A tryptophan on a β-strand, with leucines and aromatic rings nearby, marked the binding site on the ribosomal silencing factor RsfS from Spirochaetes bacterium RBG_16_67_19.

Target sequence: MEDTARTDALAVARLLEEHRGEDVVVLDVGEAAGWTDYFVIATLASSVRRRGVLRAVGAYLEARDIPRLNPHRLQPEGEGWILLDCGRMVIHLMDPEARAFYELEKLWFRSQALYSSNSSRSSSSSSS

Starting binder, a 93-residue helical miniprotein: SKEEREEARANFKEVARKFAIRALESKSEEEYYNEIEKFVKAFGRAGGIFLREFEREDGDGEFRDFWNDFYESSDNREEQIRLFRRFVSRLLQ

The predicted pose of the binder on its target:
């Protein structure tokens, strides 16, 4: 059984960064339980940008035959958090306020990020 | 290690309280249910593990069973709301 969820999570993360997602991370949230589940989390400041990114992500999911397992129940203008349940991958598109309020990354402090777009967080540059 | 488990439990409680706060701010049953969906989906399949850590070890498993049922198949919205209201109450006491 080949698990491509990791590859898809990383690909979605890159797509989010290309569409100006900030603080994009991929977390392996299933490691402790012995299965392969991933969170892809990105900050997007405006509702227009979040909806635009959603179209790009949707196209990726469709091309990969990845089903979306949750209905779009709450998508009002200005909703600060869009959650996509793709089975083994859950995508979180959050505005800065929601990202800072919920602090979802605290839950997986023992799991290292597989992807991080914010180099200031990873200290990849000594000039910072 | 038991220190790592205690920290994980504290972190889970801290994050879960934020969902509980938003749920109490809901102005309709539809908004409340959306908070439940966010809460359940925010933790993925690992959420049941964290909920068990939150409940007493010898508990009835009610929230874990609800969590697994909701994650696999959700067909009893009223029961999910009732169970989550009890969970919220315990988180905020």
């Amino acid at each position: 059984m080949e698990d491509t969820a990791r590859t898809d999570a990383l690909a979605v993360a890159r797509l989010l960064e290309e569409h100006r997602g900030e603080d994009v991370v991929v977390l392996d949230v299933g490691e402790a339980a012995g299965w392969t589940d991933y969170f892809v989390i990105a900050t997007l400041a405006s509702s227009v940008r979040r909806r635009g990114v959603l179209r790009a992500v949707g196209a990726y999911l469709e091309a990969r035959d990845i089903p979306r397992l949750n209905p779009h129940r709450l998508q009002p203008e200005g909703e600060g958090w869009i959650l996509l349940d793709c089975g083994r991958m859950v995508i979180h598109l959050m505005d800065p306020e929601a990202r800072a309020f919920y602090e979802l990354e605290k839950l997986w402090f023992r799991s290292q990020a597989l992807y991080s777009s914010n180099s200031s967080r990873s200290s990849s540059s000594s000039s910072s | 290690s038991k220190e790592e488990r205690e920290e994980a439990r504290a972190n889970f409680k801290e994050v879960a309280r934020k969902f509980a706060i938003r749920a109490l701010e809901s102005k309709s049953e539809e908004e409340y249910y959306n908070e439940i969906e966010k809460f359940v989906k925010a933790f993925g399949r690992a959420g049941g593990i964290f909920l068990r850590e939150f409940e007493r070890e010898d508990g009835d498993g009610e929230f874990r069973d609800f969590w697994n049922d909701f994650y696999e198949s959700s067909d009893n919205r009223e029961e999910q709301i009732r169970l989550f209201r009890r969970f919220v109450s315990r988180l905020l006491q």

All structures and effects on binding were computed, and none was tested experimentally. Each mutant was made from the incumbent, the best design so far, and its edits were kept only if it became the new incumbent.

## Mutant 1: positions 12 and 42

The edits were F to L at position 12, in helix 1 against target L107, and A to F at 42, in helix 2 grazing target F39, W81, L104 and W108. There was reason to expect much weaker binding. No reliable pose emerged; the new ring may have been too large, though either edit could have been responsible.

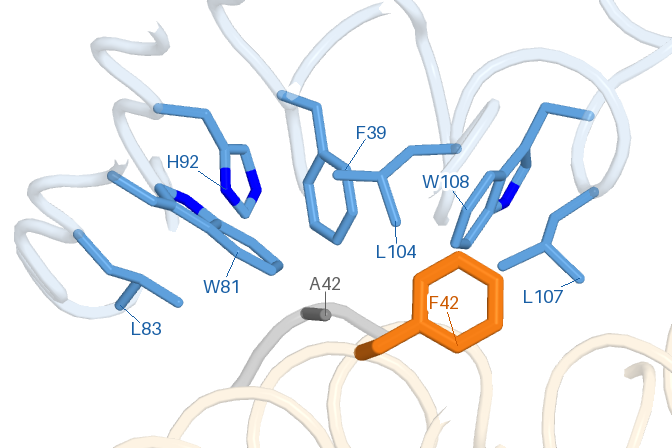
A to F at 42, overlaid on the earlier pose near W81, L104 and W108, with the old side chain gray, the new orange and target residues blue. Here and below, any dashes link polar atoms that lie close in one sampled model; the discussion ignores those that don't recur across predictions.

## Mutant 2: position 42

The same loosely fitting alanine was changed alone, A to V at position 42. This was a predicted gain for binding, and the mutant became the incumbent. Valine nestled against target W81 and L104, probably filling spare hydrophobic space, while binder I21 reached target F101.

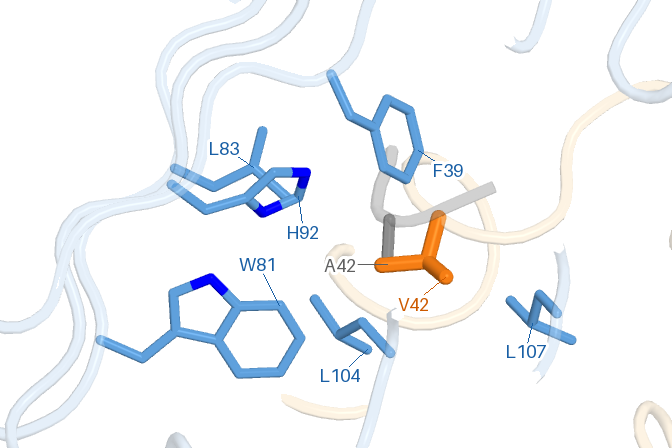
A to V at 42, with target F39, W81 and L104.

## Mutant 3: positions 18 and 43

K to W at position 18 replaced a lysine that lay along target F101 and Y102, hydrogen-bonded to the F101 backbone and paired with E103. F to M at 43 replaced a ring touching target L107. With both, predicted affinity fell sharply. The complex could not be modeled reliably, perhaps because tryptophan lacks lysine's charge and flexibility.

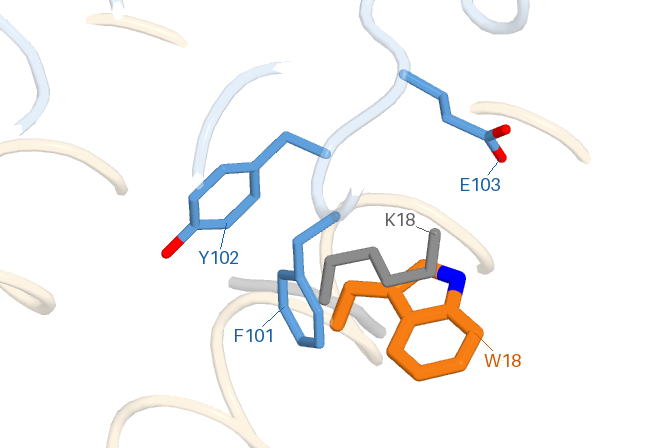
K to W at 18, with target F101, Y102 and E103.

## Mutant 4: position 15

V to Y at position 15 enlarged a side chain resting on target L107. Much weaker binding was expected. Tyrosine touched both L104 and L107, but binder E14 lost its salt bridge to target K106, suggesting that the bulk disturbed the seating of helix 1.

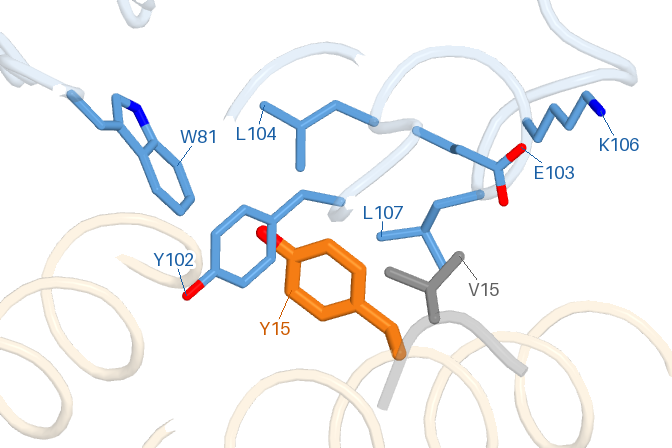
V to Y at 15, with target L104, K106 and L107.

## Mutant 5: positions 4 and 38

E to D at position 4 shortened an acid paired with target R110, and K to W at 38 replaced a lysine lying against target W81. The pair was a predicted loss for binding. Aspartate kept the salt bridge and tryptophan spread over Q75, E79, W81 and L83, so the contacts offered no clear explanation.

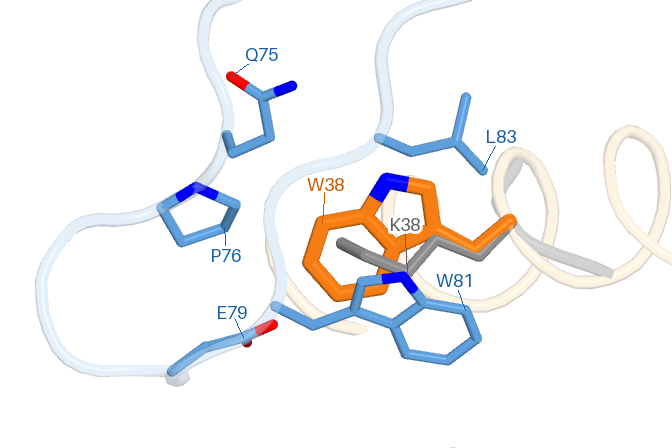
K to W at 38, with target Q75, E79, W81 and L83.

## Mutant 6: position 11

N to R at position 11 lengthened a residue that only brushed target K106, L107 and F109. Predicted affinity held steady. Arginine lay against K106 and F109 and hydrogen-bonded to the K106 backbone, but binder V15 lost contact with L107, possibly cancelling the benefit.

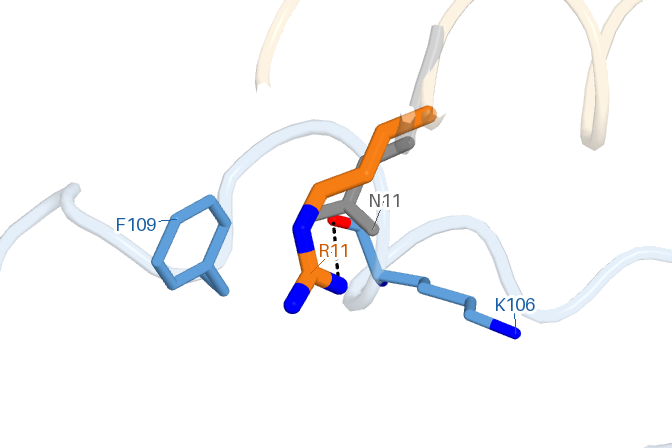
N to R at 11, with target K106 and F109.

## Mutant 7: positions 37 and 77

The edits were E to F at position 37, which skimmed target N70 and R73, and R to M at 77, in helix 4 without a lasting contact. There was reason to expect neither stronger nor weaker binding. The ring covered target N70, P71, L74 and L83, and binder Y33 reached R73 and L74, apparently to little advantage.

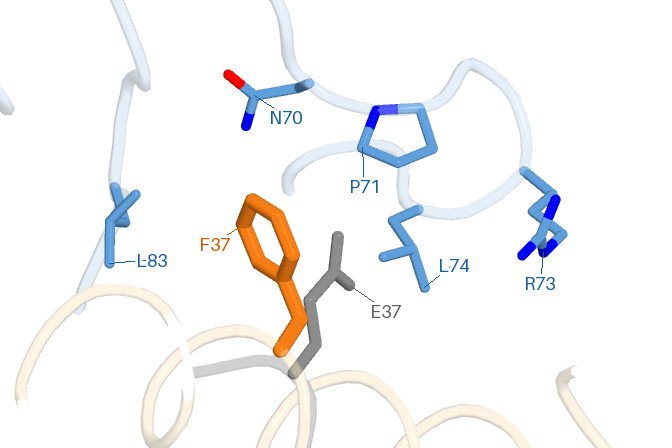
E to F at 37, with target N70, P71, L74 and L83.

## Mutant 8: position 22

R to P at position 22 removed an arginine lying across target F101 and Y102. It was a large predicted loss, with no dependable pose. Proline probably distorted helix 1 while also giving up the long side chain.

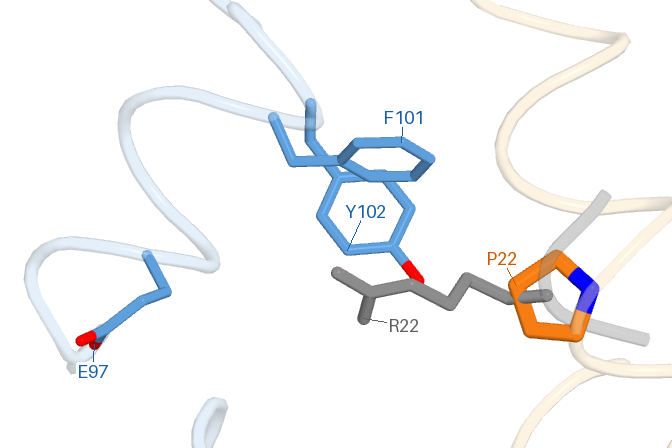
R to P at 22, with target E97, F101 and Y102.

## Mutant 9: positions 4, 37 and 71

E to D at position 4, opposite target R110, and E to F at 37, near target N70 and R73, joined Y to K at 71, a helix 3 residue without steady contact. Predicted affinity rose, and all three edits entered the incumbent. The pose shifted: F37 met target N70, P71 and L83, while binder R45 settled on V29 and F39 and paired with D37. That reseating may explain the gain, but no single edit could be credited.

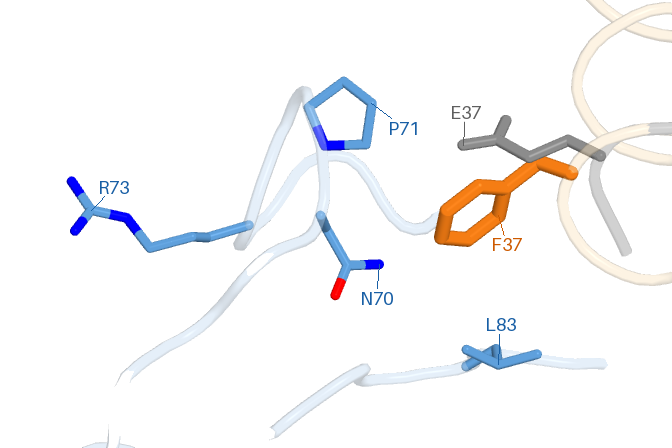
E to F at 37, with target N70, P71 and L83.

## Mutant 10: position 7

E to R at position 7 reversed the charge of a residue leaning on target F109. Binding was expected to stay about the same. Arginine kept the contact, which presumably depended more on the side chain's carbon stem than on its charge.

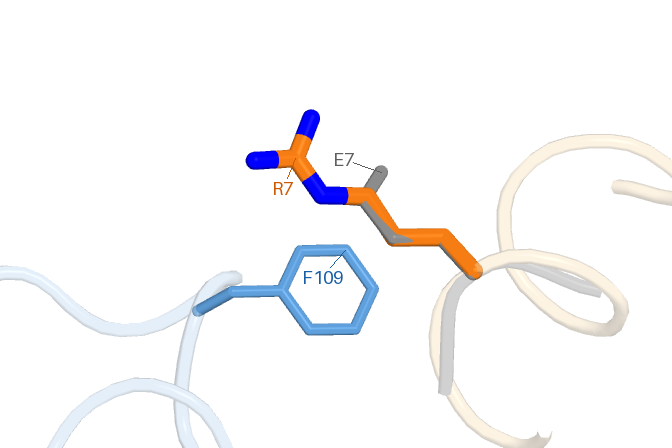
E to R at 7, with target F109.

## Mutant 11: positions 5 and 52

R to I at position 5 and R to Y at 52 replaced arginines with no regular target partner. The pair was binding-neutral in the model. Neither new residue engaged the target, which probably explained the indifference.

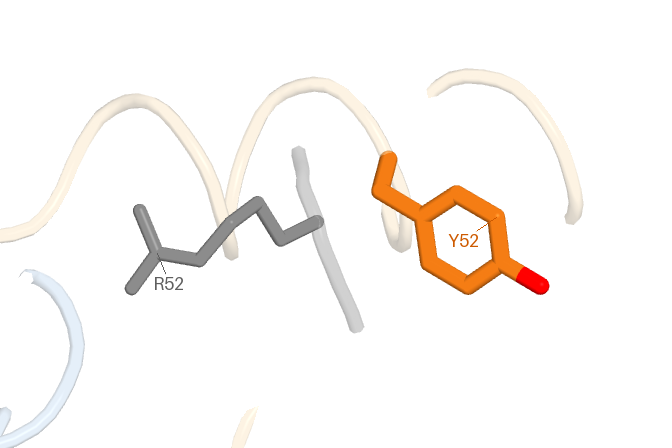
R to Y at 52, with the old binder overlaid on the new pose and no target residue close enough to draw.

## Mutant 12: positions 7 and 35

E to A at position 7 trimmed the residue on target F109, and E to S at 35 removed an acid hydrogen-bonded to target Y102. Predicted affinity fell. Alanine still touched F109, but serine did not reach Y102, and binder A8 and A46 slipped off F109 and W108. The missing hydrogen bond was one plausible cause.

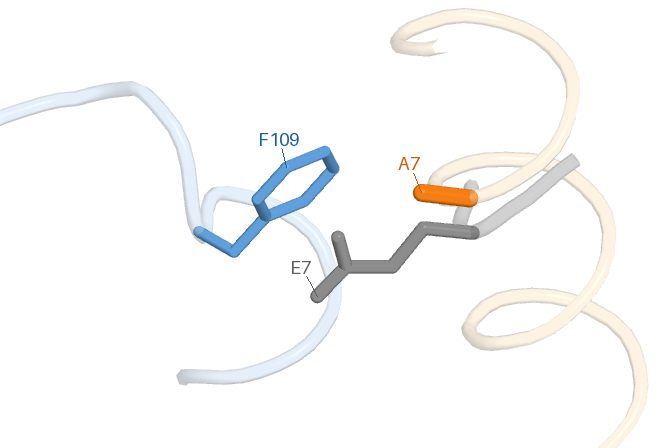
E to A at 7, with target F109.

## Mutant 13: positions 22, 30 and 35

R to F at position 22, over target F101 and Y102, came with E to D at 30, which had no stable contact, and E to P at 35, which bonded to Y102. There was reason to expect far weaker binding. F22 merely grazed Y102 and P35 lost the bond; proline may also have bent helix 2.

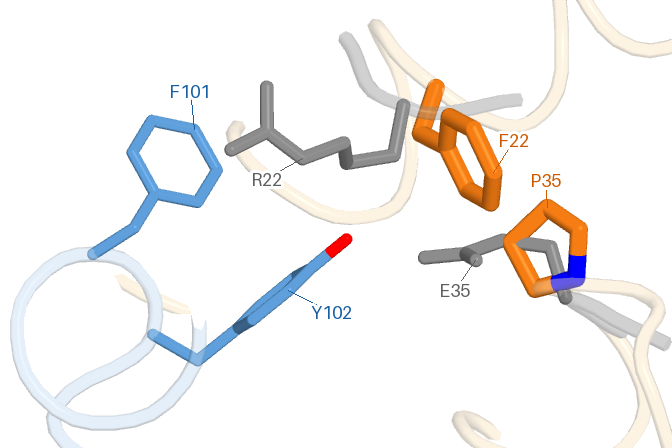
R to F at 22 and E to P at 35, with target F101 and Y102.

## Mutant 14: positions 38, 45 and 54

K to P at position 38 replaced a lysine on target W81 and L83; R to N at 45, an arginine engaging V29, D37, F39 and G87; and F to L at 54, a ring just reaching R110. Together they were a large predicted loss. P38 gave up a hydrogen bond to the W81 backbone, and N45 bonded to the V29 and T36 backbones without the D37 salt bridge. Those losses or helix strain could have contributed.

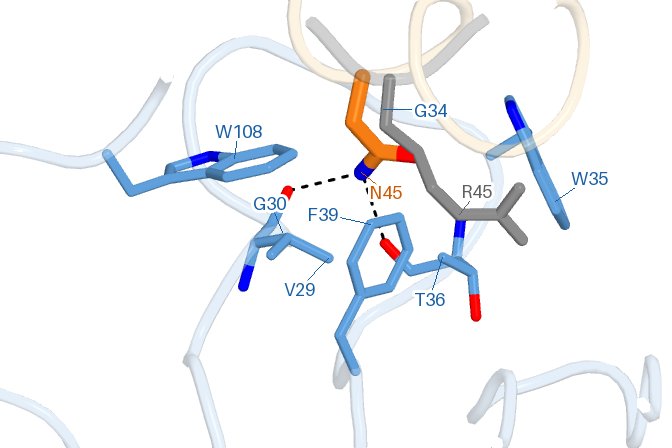
R to N at 45, with target V29, G34, T36 and F39.

## Mutant 15: positions 14 and 22

E to Y at position 14 replaced an acid paired with target K106 but close to the like-charged E103. R to L at 22 altered the contact with target F101 and Y102. Predicted affinity dropped steeply. Y14 hydrogen-bonded to E103 and L22 still touched both rings, so the loss of either charge may have mattered more than packing.

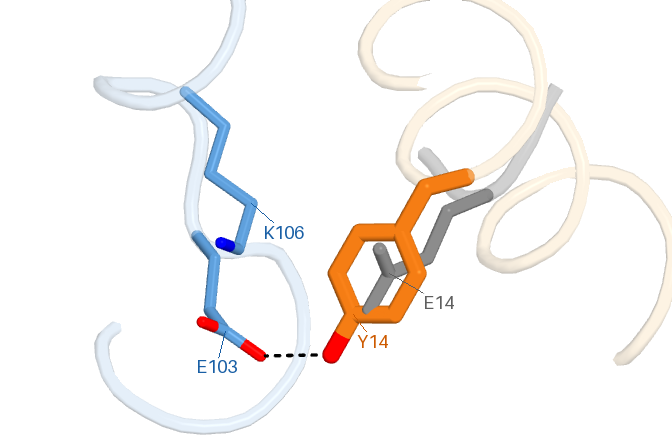
E to Y at 14, with target E103 and K106.

## Mutant 16: positions 5, 7 and 19

The edits were R to K at position 5, clear of the target; E to L at 7, on target F109; and F to Y at 19, among target W81, Y102 and L104. Weaker binding was expected. L7 kept its contact, but Y19 and binder V42 both lost L104, hinting that a hydroxyl suited this hydrophobic patch poorly.

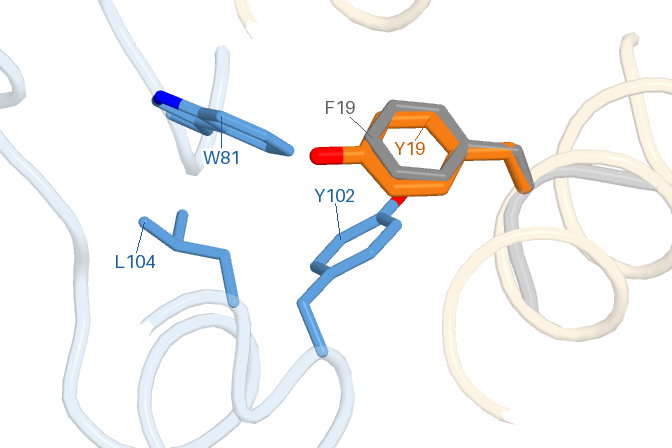
F to Y at 19, with target W81, Y102 and L104.

## Mutant 17: position 19

F to T at position 19 removed the ring from target W81, Y102 and L104. This was a large predicted loss, and no credible pose was found. Threonine was probably too small and polar to fill the space.

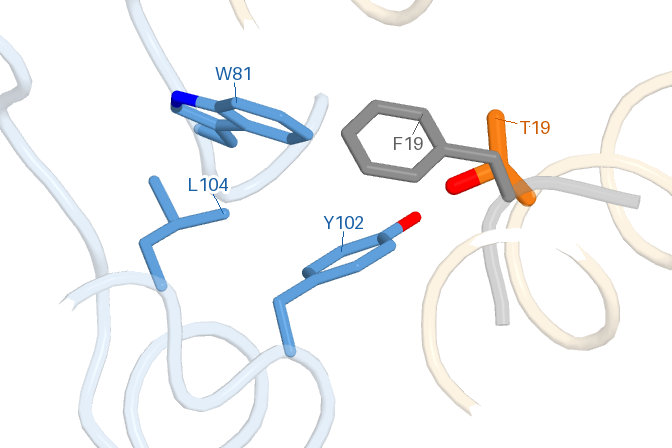
F to T at 19, with target W81, Y102 and L104.

## Mutant 18: positions 7 and 37

E to R at position 7, on target F109, was combined with F to Q at 37, on target N70, P71 and L83. Predicted affinity rose, and both edits passed into the incumbent. R7 stayed on F109, while Q37 had no persistent contact. Since R7 alone had been neutral, glutamine or the pairing probably helped, though the contacts did not show how.

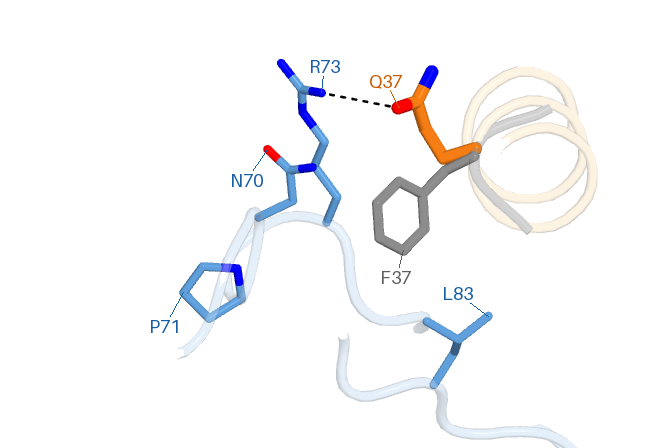
F to Q at 37, with target N70, P71 and L83.

## Mutant 19: position 22

R to K at position 22 replaced an arginine that lay on target F101 and Y102 and now paired with E97. There was reason to expect little change in binding. Lysine kept the ring contacts without the salt bridge, suggesting that a long, positive side chain sufficed.

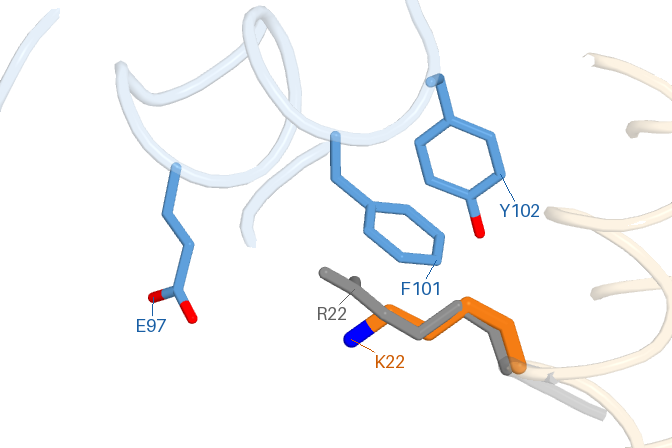
R to K at 22, with target E97, F101 and Y102.

## What the target wanted

The best design was mutant 18, predicted to bind far better than the start. It carried D4, R7, Q37, V42 and K71.

Final sequence: SKEDRERARANFKEVARKFAIRALESKSEEEYYNEIQKFVKVFGRAGGIFLREFEREDGDGEFRDFWNDFKESSDNREEQIRLFRRFVSRLLQ

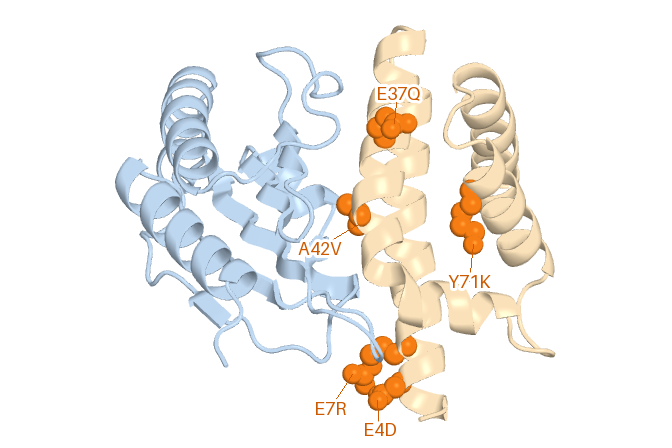
The final complex, with the target pale blue, the binder pale orange and side chains that differ from the start as orange spheres.

The predictions favored a closely fitted hydrophobic center on target W81, Y102, L104 and L107: phenylalanine at binder position 19, valine at 15 and valine over alanine at 42. Position 22 suited arginine or lysine across target F101 and Y102.

Around this center, the favored design kept binder K18 at target F101 and E103, E14 at K106, E35 at Y102, K38 at W81 and R45 at D37, although edits to these were never tested singly. Position 7 accepted either charge, and a ring at 37 proved dispensable.

The predictions argued against bulk at 15, a small polar residue at 19 and proline in the interface helices. Extra contacts alone were no assurance of stronger predicted binding.